Scientist: The target is a winged helix-turn-helix transcriptional regulator from Tessaracoccus.

Target sequence: MEHVLGYELHRLLWFIDHKANDRLRPHGLTYTQFRILRSIDALSPVTGKDLAAFLLVTPSSMSKSVTRLIDQGFVVDTQLRGVGNIQRLELTRKGKSLLDPIAEELDAVLNHITASSGVDPETLASALRHMTEEFSKISGSITHPAAP

Starting minibinder: MIEEFKEELKGVVDEPATIRQFLVYALYKYLYLESLARRAGDEETAEEAKRAYLYVLEKYREFEEEQKREDEEHRRKKGGR

In silico complex, binder last:
Amino acid sequence: MEHVLGYELHRLLWFIDHKANDRLRPHGLTYTQFRILRSIDALSPVTGKDLAAFLLVTPSSMSKSVTRLIDQGFVVDTQLRGVGNIQRLELTRKGKSLLDPIAEELDAVLNHITASSGVDPETLASALRHMTEEFSKISGSITHPAAP
Amino acid sequence: MIEEFKEELKGVVDEPATIRQFLVYALYKYLYLESLARRAGDEETAEEAKRAYLYVLEKYREFEEEQKREDEEHRRKKGGR
Repeated sequence: MEHVLGYELHRLLWFIDHKANDRLRPHGLTYTQFRILRSIDALSPVTGKDLAAFLLVTPSSMSKSVTRLIDQGFVVDTQLRGVGNIQRLELTRKGKSLLDPIAEELDAVLNHITASSGVDPETLASALRHMTEEFSKISGSITHPAAP
Repeated sequence: MIEEFKEELKGVVDEPATIRQFLVYALYKYLYLESLARRAGDEETAEEAKRAYLYVLEKYREFEEEQKREDEEHRRKKGGR
């Protein structure tokens, strides 16, 4: 079936993004900012460059997002003075206290939806991880719908 | 279809990652719809979906050029490397 997998995968991701943004709006966060906070928590201490690469966004976009999260008191750069310009991004206590309950809620919703569809969440997660690993082996050779 | 796409885009959060995801989703949507319509013999819908696909493709290319320009400006502001 032409295009069905690409359509269904991207449709699901868009709906997840949209619902997550609705849930995060009262906190003044977007789903993108939430993903950044989760990534900092998992990778800490981490540079903005490494975050941009991990999340597949431009360095300028990541820089803007990190600056906003620092201004909001959710992220801190613990770079030691005189050690060069290497960032050391970490969550503040405020940032982690905000992140943890929201992350738990969103993970629970996703697991529930998956199980209600008749699919074991761990099995689905494993399949998706393996697909990502296969994609990494052929990066740059996949025909994207935006390519002529 | 194009007017519906334009209205949907207005509701997308103004963040590059979210916008990119929406644009890619729309490209896959119209490509799949064109395929379904042609299989069903509905050439009018197929051509409308193709026009919508091409419109979204243009917007996607414009978006990516803007992202590339912003990335280059960020590098220059950090001292040229």

Colleague: All structures and binding outcomes here are computational estimates, and none has been measured.

Scientist: What does Y32V/Y60S do to the binder?

Colleague: Computed binding drops sharply, leaving no reliable model of the complex. Y32, on the binder's second helix, lies against target M1, H3, V4 and Y7, while Y60, on the third, meets target H144. Smaller side chains probably cannot cover those surfaces, though either loss could be responsible. The starting sequence remains the working design.

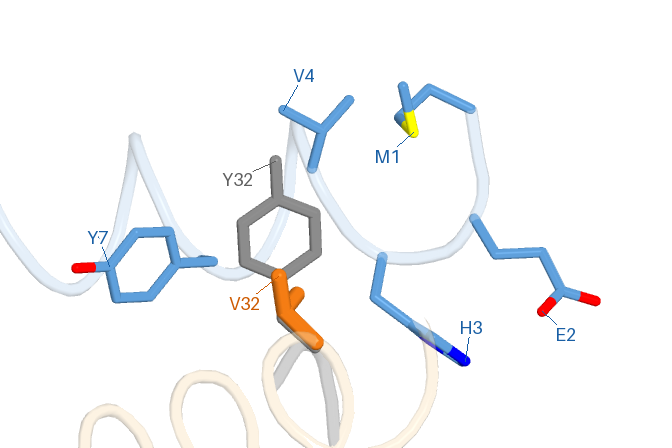
Y32V laid onto the earlier pose near target M1, H3, V4 and Y7, with the old side chain gray, the new orange and target residues blue. Here and below, any dashes link polar atoms that lie close in one sampled model; a bond that most other predictions lack is treated as absent in the text.

Scientist: And V12A/D71L?

Colleague: That is expected to hurt badly, and no dependable pose emerges. The binder's loop residue V12 rests on target W14, and its third-helix D71 grazes target T58, P59 and S60. Alanine offers the tryptophan less surface, and leucine cannot hydrogen-bond to those hydroxyls. Either might matter.

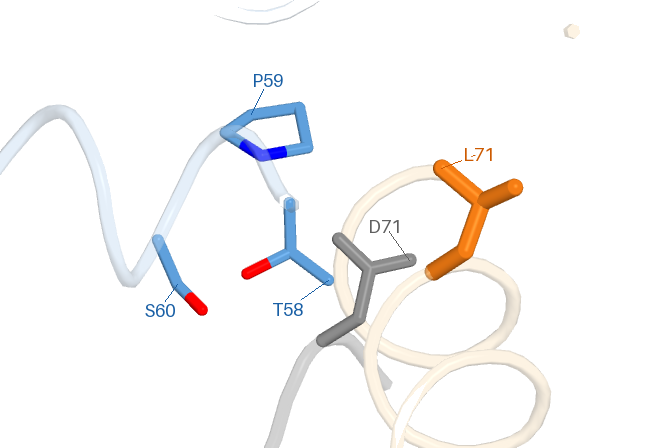
D71L beside target T58, P59 and S60.

Scientist: What about V24T in the second helix?

Colleague: Computed binding holds steady. Threonine has valine's branched shape and sits against target H10 just as valine does, so the site appears to tolerate a hydroxyl. Binder A17 also picks up contact with target T32, but the working design stays as it is.

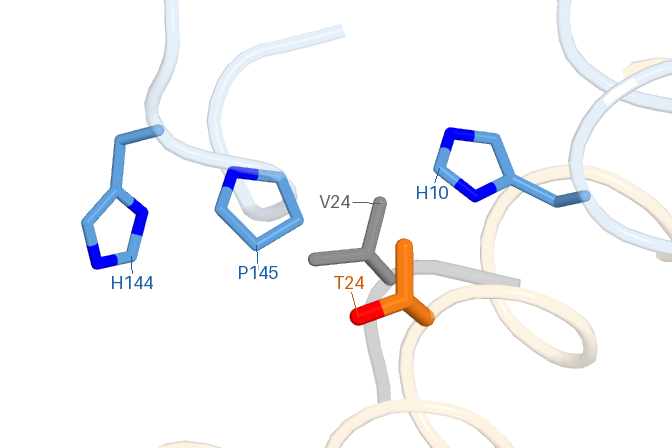
V24T with target H10, H144 and P145.

Scientist: How does E15W fare?

Colleague: Computed binding falls steeply, and the mutant has no credible placement. E15, in the binder's loop, nestles against target T30 and T32 and hydrogen-bonds to both. A bulky indole probably fits poorly there, and it cannot accept hydrogen bonds as a carboxylate does.

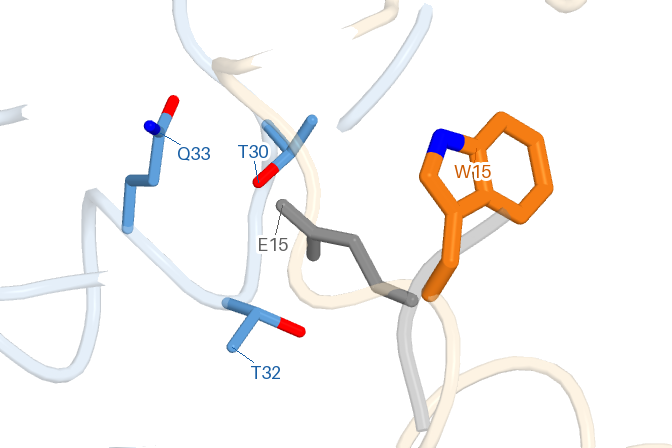
E15W laid onto the earlier pose near target T30, T32 and Q33.

Scientist: What happens with Y25A?

Colleague: It is expected to hurt greatly. From the binder's second helix, Y25 spreads across target Y7, H10, R11 and W14. Alanine's methyl group cannot span that largely aromatic patch, which may be why the complex no longer models convincingly.

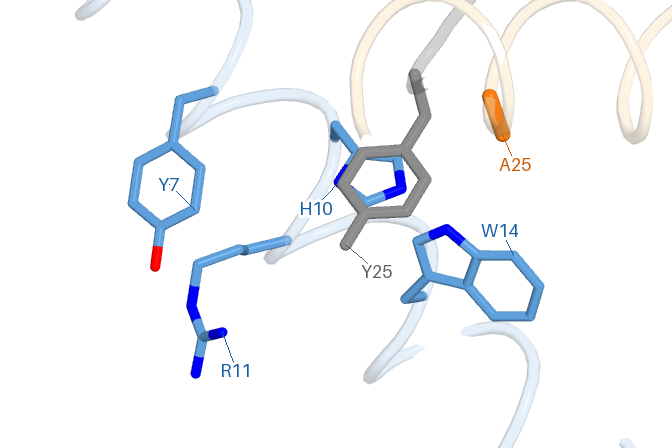
Y25A with target Y7, H10, R11 and W14.

Scientist: And Y28R, one turn along?

Colleague: Computed binding goes far down, with no trustworthy pose. The binder's tyrosine lies against target G6, Y7, H10 and P145. Glycine leaves room for a flat ring to approach the target helix closely, and a flexible, charged arginine presumably fills that space poorly.

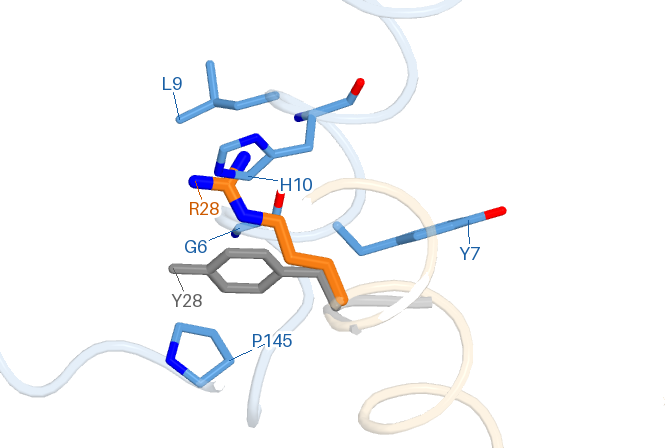
Y28R laid onto the earlier pose near target G6, Y7, H10 and P145.

Scientist: What does Q21R do?

Colleague: Computed binding goes up. Glutamine at this second-helix position hydrogen-bonds to target D17 and the backbone of target L13. Arginine forms a salt bridge with D17 and lies along target L13, W14 and D17, while binder A17 gains contact with target T32. The packing and charge pairing seem to outweigh the nearby positive charge of target R35. This mutant becomes the working design.

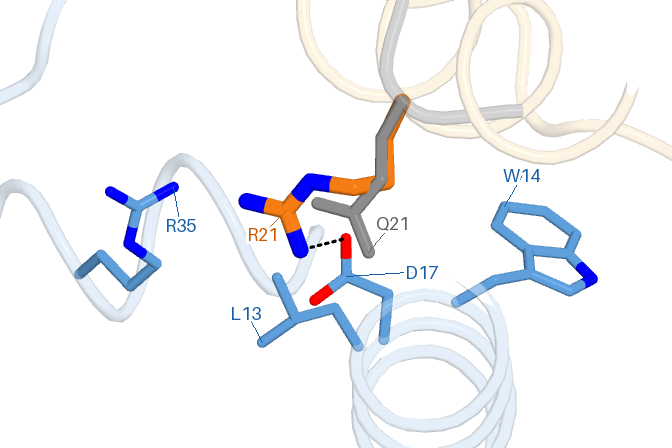
Q21R among target L13, W14, D17 and R35.

Scientist: What comes of adding F22N/E70D?

Colleague: The pair is expected to hurt severely and yields no reliable pose. Binder F22, in the second helix, presses on target W14, whereas E70, in the third, now only brushes target S60 and K64. Losing the aromatic contact looks the likelier cause, but the substitutions are not separated.

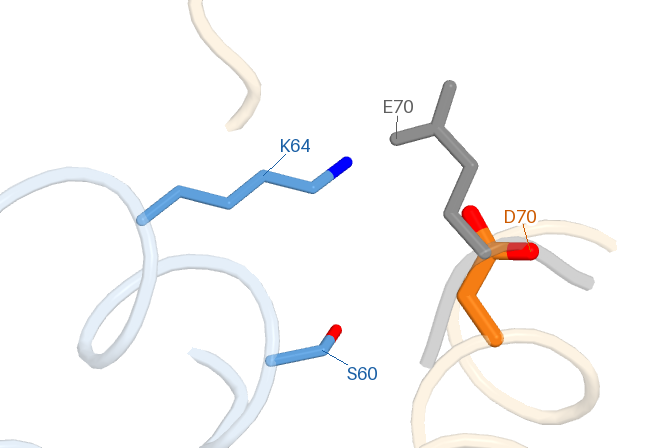
E70D near target S60 and K64.

Scientist: And E15V/R75Y?

Colleague: Computed binding plunges, and the binder cannot be placed with confidence. Valine has no way to keep the glutamate's hydrogen bonds to target T30 and T32. Binder R75, in the third helix, has no consistent target contact, so I suspect position 15 without being able to clear R75Y.

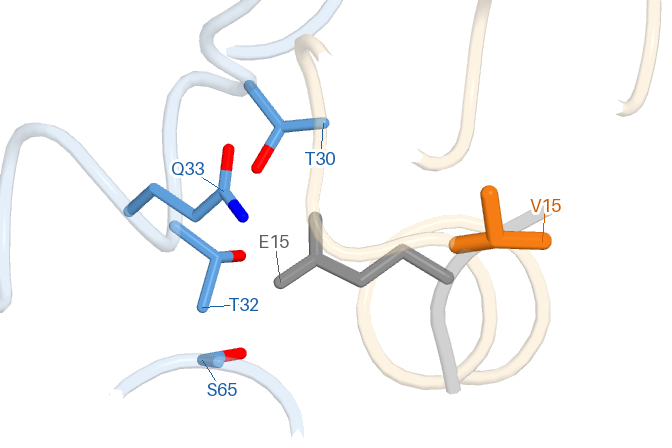
E15V laid onto the earlier pose near target T30, T32 and Q33.

Scientist: What is the effect of Y32F?

Colleague: Computed binding goes down heavily, again without a dependable pose. The binder's tyrosine covers target H3, V4 and Y7, and phenylalanine removes only its hydroxyl. That suggests a ring alone is insufficient, although no modelled hydrogen bond to the target explains why.

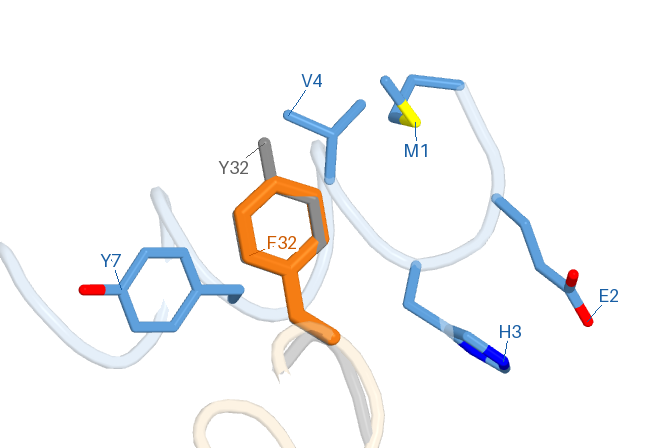
Y32F laid onto the earlier pose near target H3, V4 and Y7.

Scientist: How about E15S/R61L?

Colleague: It is expected to hurt a great deal, and no convincing complex forms in the model. Serine can hydrogen-bond, but it is uncharged and may be too short to engage target T30 and T32 as glutamate does. Third-helix R61 makes no lasting target contact, though replacing it could affect the binder's fold.

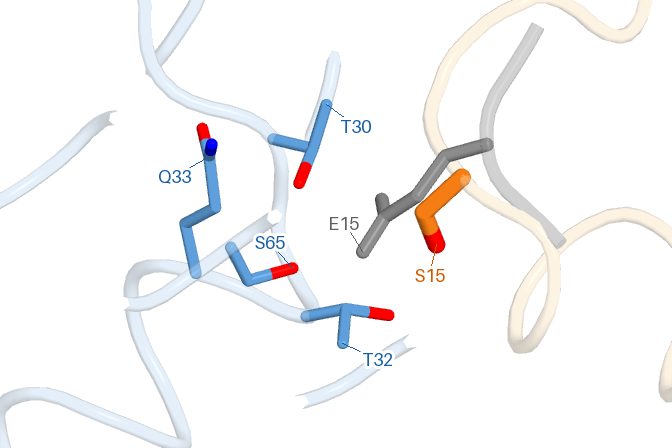
E15S laid onto the earlier pose near target T30, T32 and Q33.

Scientist: What about V24T/H74W?

Colleague: Computed binding rises. Binder T24 keeps the contact with target H10. In the third helix, H74 only skims target S63, whereas tryptophan's broader ring covers target P59, S60 and S63. Binder D71 also settles against target T58, and R21 trades its packing for a hydrogen bond to target T32. Since V24T alone was neutral in the starting design, H74W probably supplies the gain. Both enter the working design.

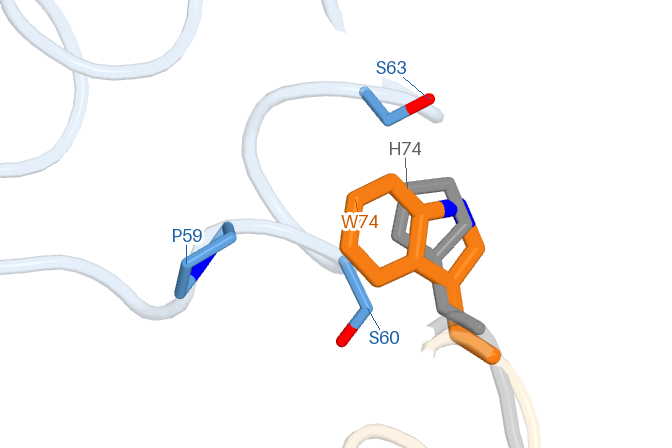
H74W with target P59, S60 and S63.

Scientist: And the binder substitution A17E?

Colleague: Computed binding is essentially unchanged. Alanine, early in the second helix, touches target T32, and glutamate extends that contact to target V57. Its charge finds no partner, so the added reach may be worth little. It is not kept.

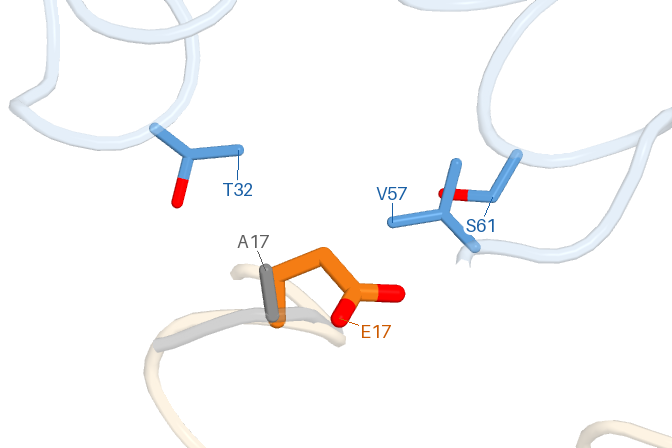
A17E near target T32, V57 and S61.

Scientist: What does R21M/R75Q give?

Colleague: It is expected to make little difference. Methionine gives up the salt bridge to target D17 and the hydrogen bond to target T32, but lies against target L13, W14 and D17 and avoids repulsion from target R35. Binder position 75 just grazes target P59 either way. Packing by a long side chain may therefore stand in for the charge pair. The working design retains both arginines.

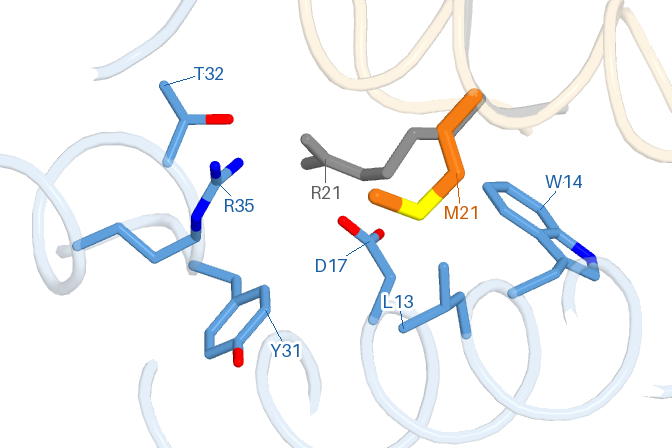
R21M among target L13, W14, D17, T32 and R35.

Scientist: And V12I in the loop?

Colleague: Computed binding stays about level. Isoleucine rests on target W14 as valine does, so its extra carbon apparently adds little. Binder R21 exchanges its hydrogen bond to target T32 for packing on target W14 and D17, and binder L57 meets target H144, with no net benefit. Valine stays.

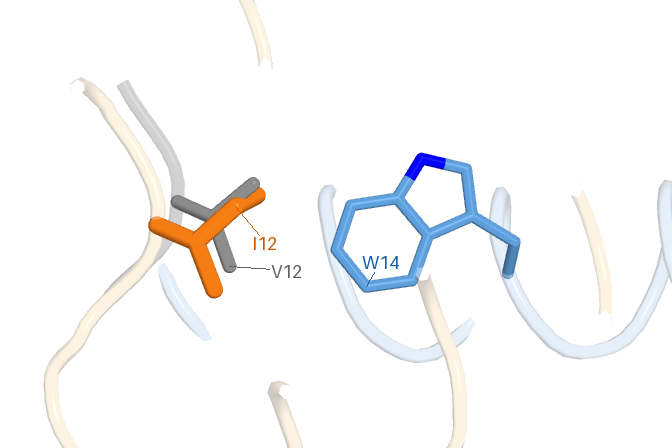
V12I beside target W14.

Scientist: How does E15D/D71N turn out?

Colleague: Computed binding goes down, though the complex keeps a pose. Binder D15 still hydrogen-bonds to target T30 and T32 and adds a bond to the latter's backbone. Binder D71 hydrogen-bonds to the side chain and backbone of target S60, whereas asparagine bonds to target T58 instead. Binder W74 also loses touch with S60, and R21 again swaps its bond to T32 for packing. The loosened hold on S60 may be the cost, but the shorter acid could contribute. Neither is carried forward.

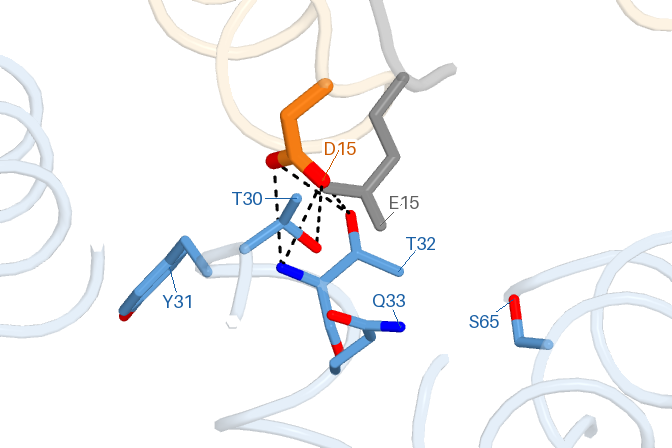
E15D near target T30, T32 and Q33.

Scientist: What about T18S?

Colleague: That is expected to help. Threonine, early in the binder's second helix, leans on target W14, while serine instead hydrogen-bonds to target D17. Binder R21 regains packing on target L13 and W14, and binder V13 reaches target N21, although binder E15 and R21 lose their hydrogen bonds to target T32. Removing the methyl may let the hydroxyl and its neighbors seat better. T18S joins the working design.

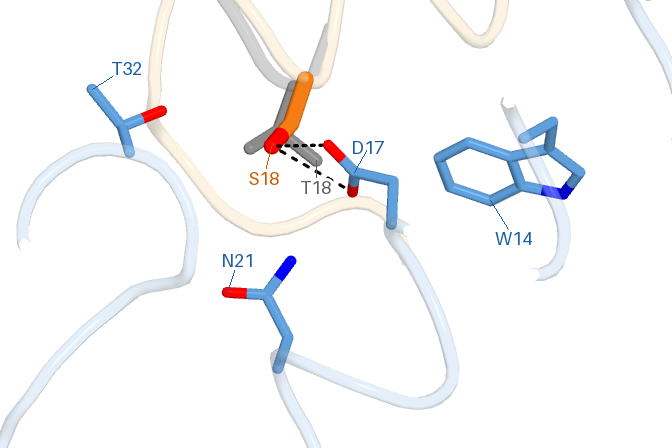
T18S with target W14, D17, N21 and T32.

Scientist: Which design is best overall?

Colleague: The one carrying T18S/Q21R/V24T/H74W. Its modelled interface is confident, and its computed binding is far above that of the starting design.

Final sequence: MIEEFKEELKGVVDEPASIRRFLTYALYKYLYLESLARRAGDEETAEEAKRAYLYVLEKYREFEEEQKREDEEWRRKKGGR

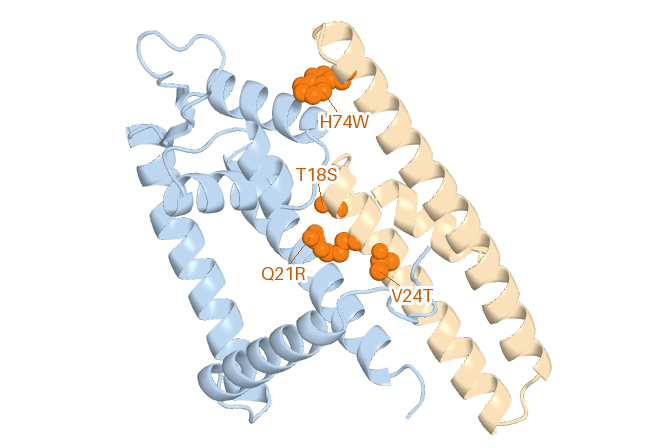
The final complex, with the target pale blue, the binder pale orange and side chains that differ from the start as orange spheres.

Scientist: So what does this target want from a binder?

Colleague: The predictions favor a row of tyrosines at binder positions 25, 28 and 32, covering the target's first helix from H3 to W14. Binder F22 and V12 add hydrophobic contact with W14, though the evidence for needing them comes from paired substitutions. Position 12 accepts isoleucine, and position 24 takes valine or threonine against target H10.

Around target D17, they favor serine at binder position 18 and a long side chain at 21, arginine or apparently methionine. Glutamate suits binder position 15, facing target T30 and T32, and the other mutant that keeps an acid there is the only one to retain a pose. On the third helix, tryptophan at 74 and probably aspartate at 71 suit target T58 to S63.

The predictions argue against shrinking Y25, putting arginine at 28, removing the hydroxyl of Y32 or replacing the acid at 15. Simply adding contact, as A17E does, need not raise computed binding.